# A nanobody against an AbiEi antitoxin: side chains at a charged, partly oily site

This site posed a problem of mixed chemistry. Acidic and basic side chains lay among isoleucines, beside a strand with backbone groups available for hydrogen bonding. A binder had to cover the nonpolar surface while compensating any polar group that it cut off from water.

The target was a transcriptional regulator, the AbiEi antitoxin of a type IV toxin–antitoxin system, possibly just one domain of it. All structures here were modeled, so every effect on binding is a prediction, not a measurement.

Target sequence: MIKIDKMKNEFKKHGGVLKTSELNGLGFSSRKINKLMEEGIISRIKHGFYELTDYIPKEEVIIARLFPEAVIFLESAMLNYGYTDRIPPAWQIAVDKNSQKTKYDIEYPLIEPFYLEPKFIDIGIDIIQVDGVEVKIYDRDRTICDVLRYEKKLEEEVFTNAIKRYVEDSKKNVRKLFEYAIIFNIKNKVQTYIRVWL

Starting nanobody: QVQLVESGGALVQPGGSLRLSCAASGFTVSLYIMRWYRQAPGKEREWVAGMPTSPDRNSYEDSVKGRFTISRDDARNTVYLQMNSLKPEDTAVYYCNVNRGRDYWGQGTQVTVSS

Computed backbone of the complex, before any changes:
């Protein structure tokens, strides 16, 4: 039916994830949404969010649609920039330390929230496009500042490889690195681990 | 203290071009997402363009895509909006925005596109 085709097109415009309000805007009542689920056409990801049964959204798309305030962080950001070959067991995301922790209580995808001071969350955010959805990720230079800040959480090999690969990365921005270092009060760590190679 | 000062708004004819400026102080523009919004009389403020910290990742509202370009000058700590092929529906007060724990706005600059 034309209405179902419009719905499927709307899903694809949003990377395969729609909210209840977006389905309502297409003329699907709660009753019709429930019928679509019973017929196996759509599935619930969490309360108020749906996916097509025959299309699996990318995990970072699900995260961005469910948690638009979250920023891809630390090892997950490192993987994006090639600063690690290790795939973290959960998506590491930065969120406001004042957030309700139950907000991030989902079975899939696996996420590991890091609760940051609000004043630090908005610094160094880049945007990548994934299947028509904007996904927030920290830029490469902020990511290395996070590696330095979270040295004790990271395995030594992961930490050392990230620093080495950053130094060799022609796309790095050393001016931004030093500006972040001032803001995060990590100038000593930048001098210790990075400056000698620059 | 974060401050944003917009300038460059003017009266222009349809099809004309204009460059808006947003001079920023109290923070470094290259480290934050910088945005332009606009507000036409009797309408809600609407997002126009965004510049994340990587300049090749700029984004635009559909009706301005291909006509408007956001950019910045890091040495002057200033953000720009280059507006080409202006239309009467682009008439609005244009605002610069940054979020640093909360939204900060400039005073706005008026753009009028009329014959």
């Amino acid at each position: 039916m034309i209405k179902i085709d419009k719905m499927k097109n709307e899903f694809k415009k949003h990377g395969g994830v729609l909210k209840t309000s977006e389905l309502n805007g297409l003329g699907f009542s709660s009753r019709k949404i429930n019928k679509l689920m019973e017929e196996g056409i759509i599935s619930r990801i969490k309360h108020g969010f749906y996916e097509l049964t025959d299309y699996i959204p990318k995990e970072e798309v699900i995260i961005a649609r469910l948690f638009p305030e979250a920023v891809i962080f630390l090892e997950s950001a490192m993987l994006n920039y090639g600063y690690t070959d290790r795939i973290p067991p959960a998506w590491q995301i930065a969120v406001d330390k004042n957030s309700q922790k139950t907000k991030y209580d989902i079975e899939y995808p696996l996420i590991e929230p890091f609760y940051l001071e609000p004043k630090f969350i908005d610094i160094g955010i880049d945007i990548i496009q994934v299947d028509g959805v904007e996904v927030k990720i920290y830029d490469r230079d902020r990511t290395i500042c996070d590696v330095l800040r979270y040295e004790k959480k990271l395995e030594e090999e992961v930490f050392t490889n990230a620093i080495k690969r950053y130094v060799e990365d022609s796309k790095k921005n050393v001016r931004k690195l030093f500006e972040y270092a001032i803001i995060f009060n990590i100038k000593n760590k930048v001098q210790t681990y990075i400056r000698v190679w620059l | 203290q974060v401050q944003l000062v917009e300038s460059g708004g003017a009266l222009v004819q349809p099809g004309g071009s204009l460059r808006l400026s947003c001079a920023a102080s109290g923070f470094t523009v290259s480290l934050y997402i910088m945005r332009w919004y606009r507000q036409a009389p009797g309408k809600e403020r609407e997002w126009v363009a965004g510049m994340p910290t990587s300049p090749d990742r700029n984004s635009y509202e559909d009706s301005v895509k291909g006509r408007f370009t956001i950019s910045r000058d890091d040495a002057r700590n200033t953000v720009y909006l280059q507006m080409n092929s202006l239309k009467p529906e682009d008439t609005a007060v244009y605002y610069c925005n940054v979020n640093r724990g909360r939204d900060y706005w400039g005073q706005g600059t008026q753009v009028t596109v009329s014959s």

Numbering runs sequentially along each chain, without an antibody scheme. Substitutions always refer to the binder, and residues numbered above 115 always belong to the target. A script chose the substitutions, applying each set to the running best.

## The acidic residues and the strand edge

Step 1 introduced Ser54Asn + Asn99Lys. Ser54 in CDR2 had only grazed target Asp126, and Asn99 in CDR3 had grazed Asp122. Computed binding went up sharply, and this became the running best. Lys99 lay against Asp122 and formed a salt bridge, while Asn54 remained marginal. Binder Arg57 also gained a salt bridge, to Asp126. Better charge pairing probably helped, although neither substitution was tested alone.

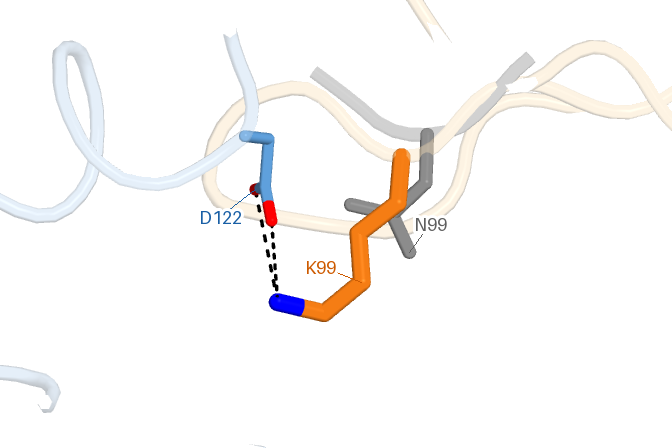
Asn99Lys beside target Asp122, with the old side chain gray, the new one orange and target residues blue. Dashes in these pictures mark polar contacts in a single prediction; a bond that most other predictions lack is treated as absent in the text.

Step 2 tried Leu31Glu + Thr53Asn + Gly101Leu. Leu31 in CDR1 had rested on target Lys176 and Tyr180, with a backbone hydrogen bond to Gly124. Thr53 in CDR2 had hydrogen-bonded to Asp139 and the Ile125 backbone, and the backbone of Gly101 in CDR3 to Asp122. The variant was far less likely to bind, by the model, and was dropped. No reliable pose emerged, so the damage could not be traced to any one of these contacts.

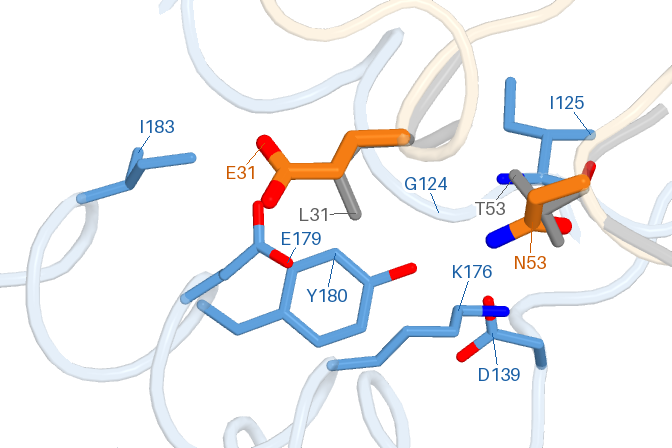
Thr53Asn and Leu31Glu laid onto the earlier pose, near target Ile125, Asp139, Lys176 and Tyr180.

Step 3 combined Pro52Arg + Lys99Arg + Gly101Met. Pro52 in CDR2 had sat against target Asp126 and Ile127, while Lys99 and Gly101 held Asp122. The set was computed to be strongly unfavorable and was discarded. The nanobody adopted a different pose, with Arg52 pairing with target Glu51, Arg99 near target Glu60 and Lys58, and Met101 against target Ile72 and Trp91. The larger side chains may not have fitted the original site.

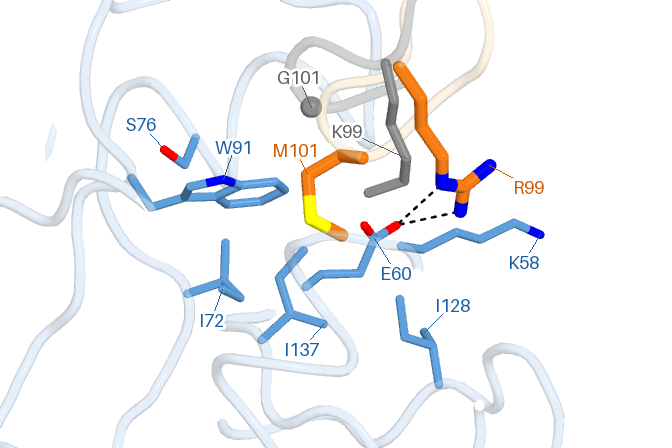
Gly101Met and Lys99Arg, with the old binder laid onto the new pose, near target Lys58, Glu60, Ile72 and Trp91.

## CDR1 and CDR3 around Asp122

Step 4 made Val29Ile + Arg100Ile + Asp103Arg. Val29 in CDR1 and Asp103 in CDR3 had no persistent target contact, and Arg100 only brushed Asp122. Computed binding went up, and all three were carried forward. Ile100 lightly touched Lys119 and Asp122, while the other two still made no lasting contact. Elsewhere, binder Thr28 gained a hydrogen bond to Glu179, and Leu31 settled against that same residue. The loops may have shifted subtly, but the substituted residues' own contacts did not explain the gain.

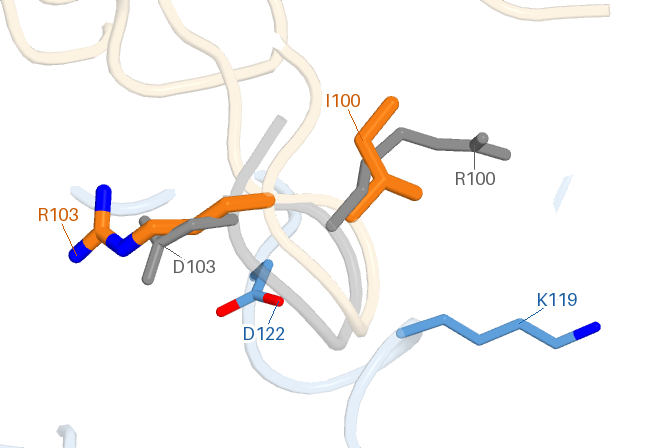
Arg100Ile and Asp103Arg, shown with target Lys119 and Asp122.

Step 5 paired Tyr32Ile + Lys99Asn. Tyr32 in CDR1 had covered target Asp122 and Ile123, and Lys99 had supplied the salt bridge to Asp122. Computed binding fell steeply, leaving the running best in place. The model could not place this variant with confidence. Losing an aromatic surface and a positive charge around the same aspartate was a plausible cause.

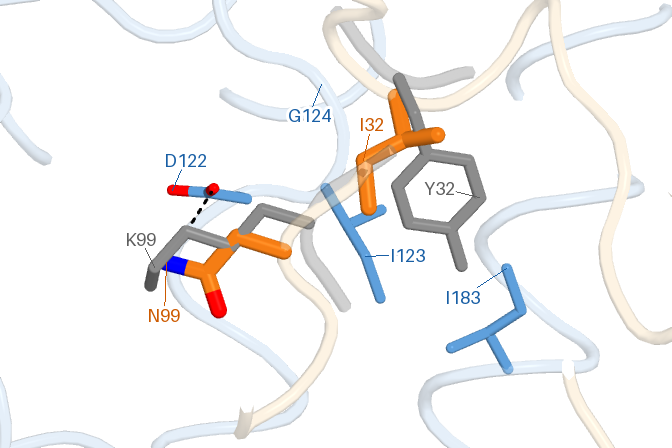
Tyr32Ile and Lys99Asn near target Asp122 and Ile123.

Step 6 brought in Asn54Lys + Ile100Lys + Gly101Trp. Asn54 and Ile100 had only skimmed the target, whereas the Gly101 backbone bonded to Asp122. By the model, the variant was much less likely to bind, and it was set aside. It had no dependable pose. Tryptophan may have crowded the turn, since every variant that enlarged Gly101 fared badly, though each carried other changes too.

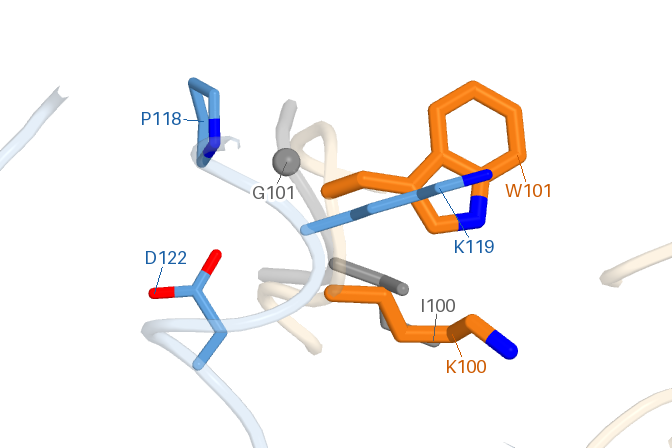
Gly101Trp and Ile100Lys laid onto the earlier pose, near target Pro118, Lys119 and Asp122.

Step 7 tested Leu31Glu + Tyr32Arg. Leu31 had nestled against target Lys176, Glu179 and Tyr180, and Tyr32 against Asp122 and Ile123. The pair was computed to be highly unfavorable and was not kept. No trustworthy complex resulted. Although each new charge had a potential partner nearby, glutamate would also have approached Glu179, and both substitutions probably sacrificed useful nonpolar contact.

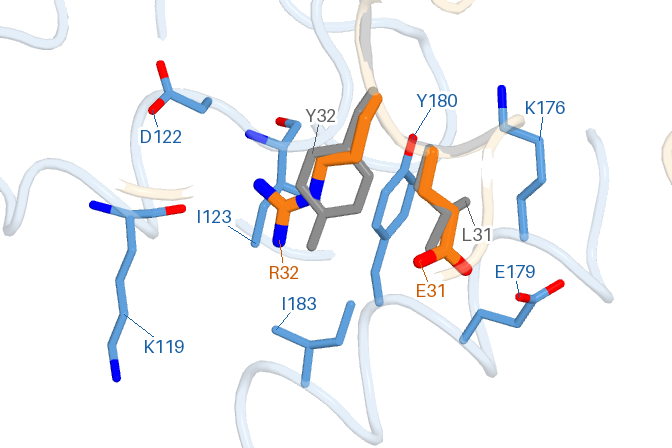
Leu31Glu and Tyr32Arg laid onto the earlier pose, near target Asp122, Ile123, Lys176, Glu179 and Tyr180.

## CDR2 along the strand, CDR1 beside the helix

Step 8 made Thr28Ala + Arg57Lys. Thr28 in CDR1 had hydrogen-bonded to target Glu179, and Arg57 in CDR2 had formed a salt bridge with Asp126. Computed binding went down, so the running best stood. Ala28, lacking a hydroxyl, scarcely reached Glu179, and Lys57 leaned on Ile127 without pairing with Asp126. Either lost polar contact could have accounted for the decline.

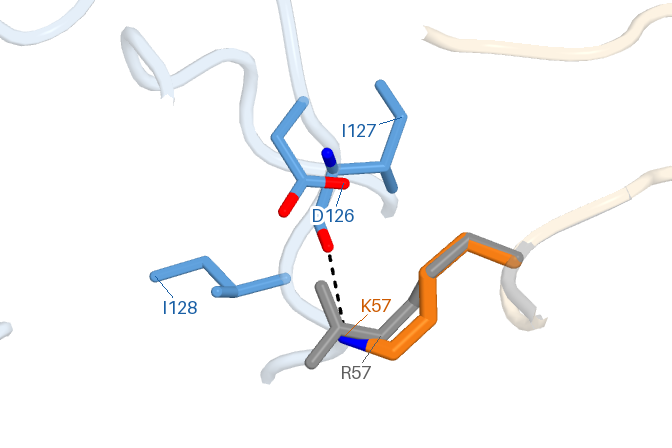
Arg57Lys beside target Asp126, Ile127 and Ile128.

Step 9 introduced Thr53Met + Asn54Ser. Thr53 had sat against target Gly124 and Ile125, bonding to Asp139 and the Ile125 backbone, while Asn54 had grazed Asp126. The design was far less likely to bind, by the model, and went no further. Met53 touched the strand and Asp139 but made no hydrogen bonds, and the Thr28 bond to Glu179 vanished. Ser54 gained hydrogen bonds to Asp126, which apparently could not compensate.

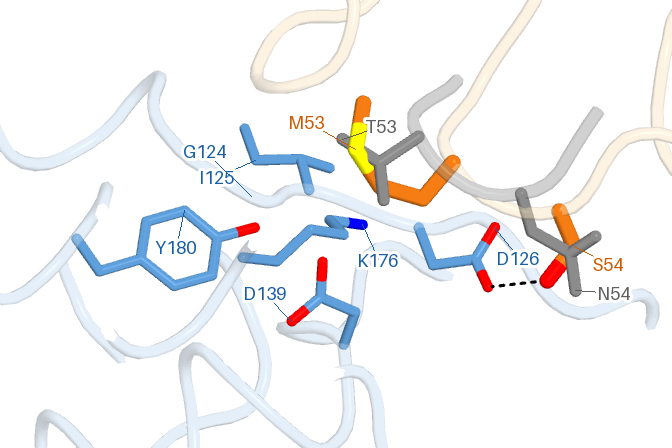
Thr53Met and Asn54Ser near target Gly124, Ile125, Asp126 and Asp139.

Step 10 was the single substitution Pro52Leu, at a residue that had lain against target Asp126 and Ile127. Computed binding dropped a long way, and proline stayed. Leu52 retained only the Ile127 contact. Neighboring Thr53 gained a bond to Lys176 but lost its backbone-to-backbone bond with Ile125, and CDR1 lost contacts with Lys176 and Glu179. Proline restricts backbone rotation, so it probably held CDR2 in a shape that matched the strand.

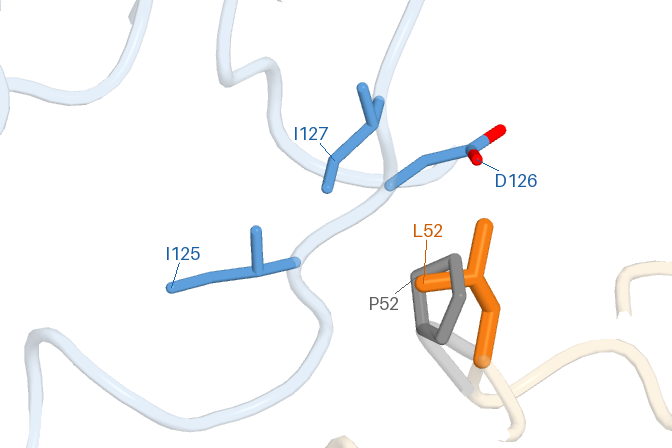
Pro52Leu beside target Ile125, Asp126 and Ile127.

Step 11 combined Ser30Asp + Thr53Glu + Lys99Ser. Ser30 in CDR1 had brushed target Lys176, Thr53 had bonded to Ile125 and Asp139, and Lys99 had paired with Asp122. The combination was computed to be very unfavorable and was rejected. Asp30 formed a salt bridge with Arg175, and Glu53 formed one with Lys176. However, Glu53 also sat near the negative Asp139 and lacked the Ile125 bonds, while Ser99 hardly touched Asp122. These costs seemingly outweighed the new ion pairs.

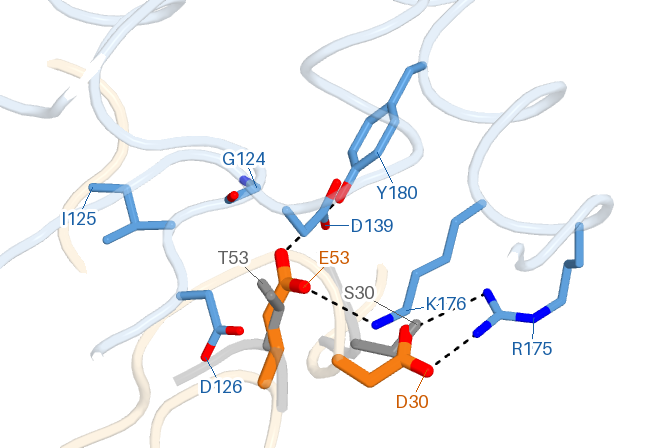
Thr53Glu and Ser30Asp near target Ile125, Asp139, Arg175 and Lys176.

Step 12 tested Thr53Met alone, replacing the threonine that bonded to target Ile125 and Asp139. Computed binding again went far down, and threonine was retained. Met53 touched Gly124, Ile125 and Lys176 without hydrogen bonding, and Thr28 lost its bond to Glu179. This substitution therefore sufficed for a large predicted loss, probably because the position needed a compact side chain with a hydroxyl.

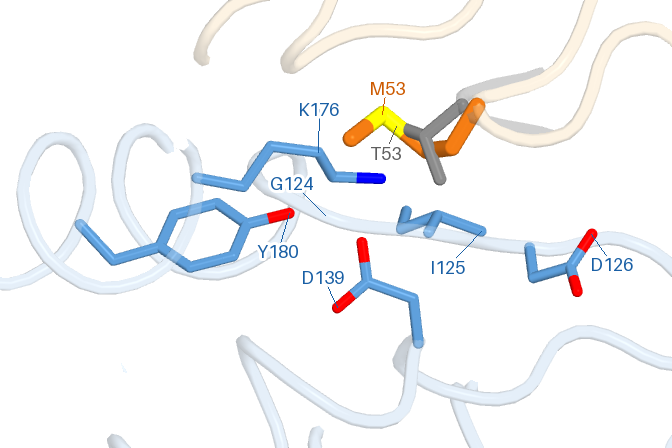
Thr53Met near target Gly124, Ile125, Asp139 and Lys176.

Step 13 made Thr28Ser, where threonine had hydrogen-bonded to target Glu179. Computed binding was essentially unchanged, and the running best kept Thr28. Serine preserved the bond, suggesting that the threonine methyl group contributed little.

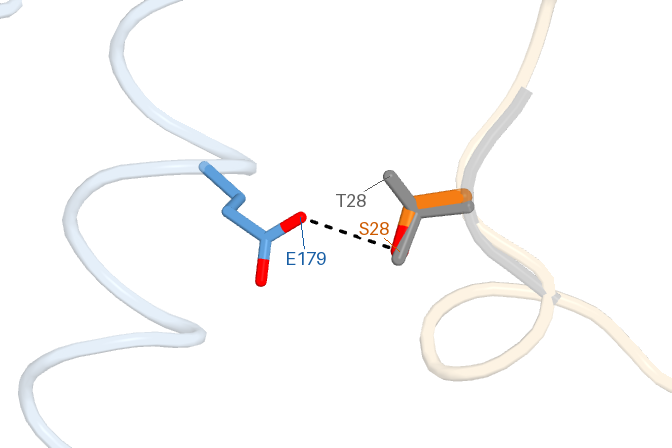
Thr28Ser beside target Glu179.

Step 14 made Arg57Asn, replacing the arginine that formed a salt bridge with target Asp126. The variant was more likely to bind, by the model, and became the running best. Asn57 hydrogen-bonded to both Asp126 and the Ile127 backbone. Binder Asn54 also gained a bond to Asp126, and Ile33 reached Ile127. The short amide probably let CDR2 fit the strand more closely than a long, charged side chain did.

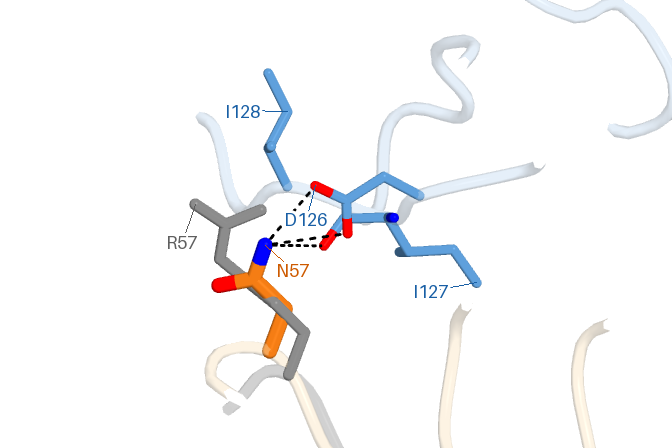
Arg57Asn beside target Asp126, Ile127 and Ile128.

Step 15 tried Tyr32Asp + Pro52Arg. Tyr32 had covered target Asp122 and Ile123, and Pro52 had rested on Asp126 and Ile127. The pair was computed to be strongly unfavorable and was not adopted. The model found no convincing pose. Aspartate would have put like charge near Asp122, and arginine removed the proline's constraint, so either could have been responsible.

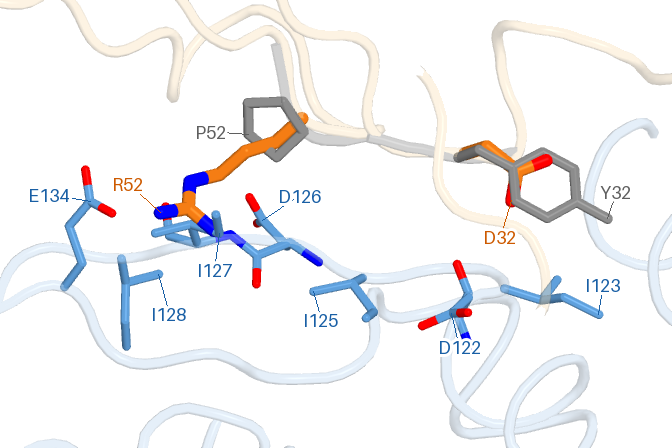
Pro52Arg and Tyr32Asp laid onto the earlier pose, near target Asp122, Ile123, Asp126 and Ile127.

## The assembled interface

The best design overall came from step 14 and carried Val29Ile + Ser54Asn + Arg57Asn + Asn99Lys + Arg100Ile + Asp103Arg. It had a confidently modeled interface and was far more likely to bind than the starting nanobody, by the model.

Final nanobody: QVQLVESGGALVQPGGSLRLSCAASGFTISLYIMRWYRQAPGKEREWVAGMPTNPDNNSYEDSVKGRFTISRDDARNTVYLQMNSLKPEDTAVYYCNVKIGRRYWGQGTQVTVSS

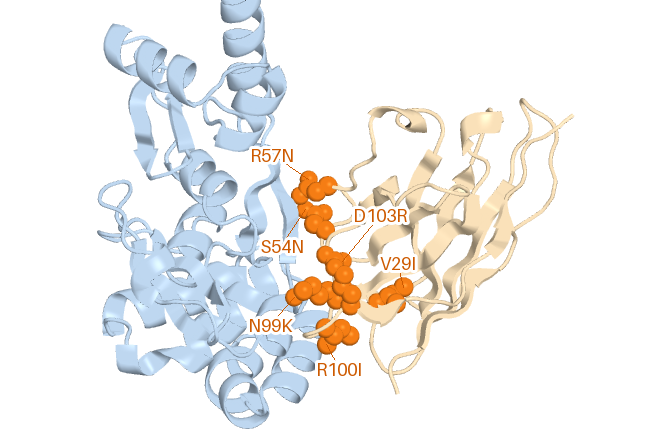
The whole final complex, with the target pale blue, the binder pale orange and side chains that differ from the start as orange spheres.

Along the target strand, the predictions favored a precisely shaped, hydrogen-bonding CDR2. Pro52 and Thr53 had the clearest support, since replacing either alone was very costly. Asparagine was preferred to arginine at binder position 57, where it joined Asn54 in bonding to Asp126.

Around target Asp122, the favored arrangement was a positive Lys99, an aromatic Tyr32 and a small Gly101, with nonpolar Leu31 against the nearby helix at Lys176 and Tyr180. That evidence came from combined substitutions and was less certain. At binder position 28, serine and threonine served about equally.

The predictions argued against long side chains at binder positions 52 and 53 and, more tentatively, against bulk at 101 or charge at 31 and 32. Variants that gained salt bridges while giving up the hydrogen bonds to target Ile125 and Asp139 were not favored.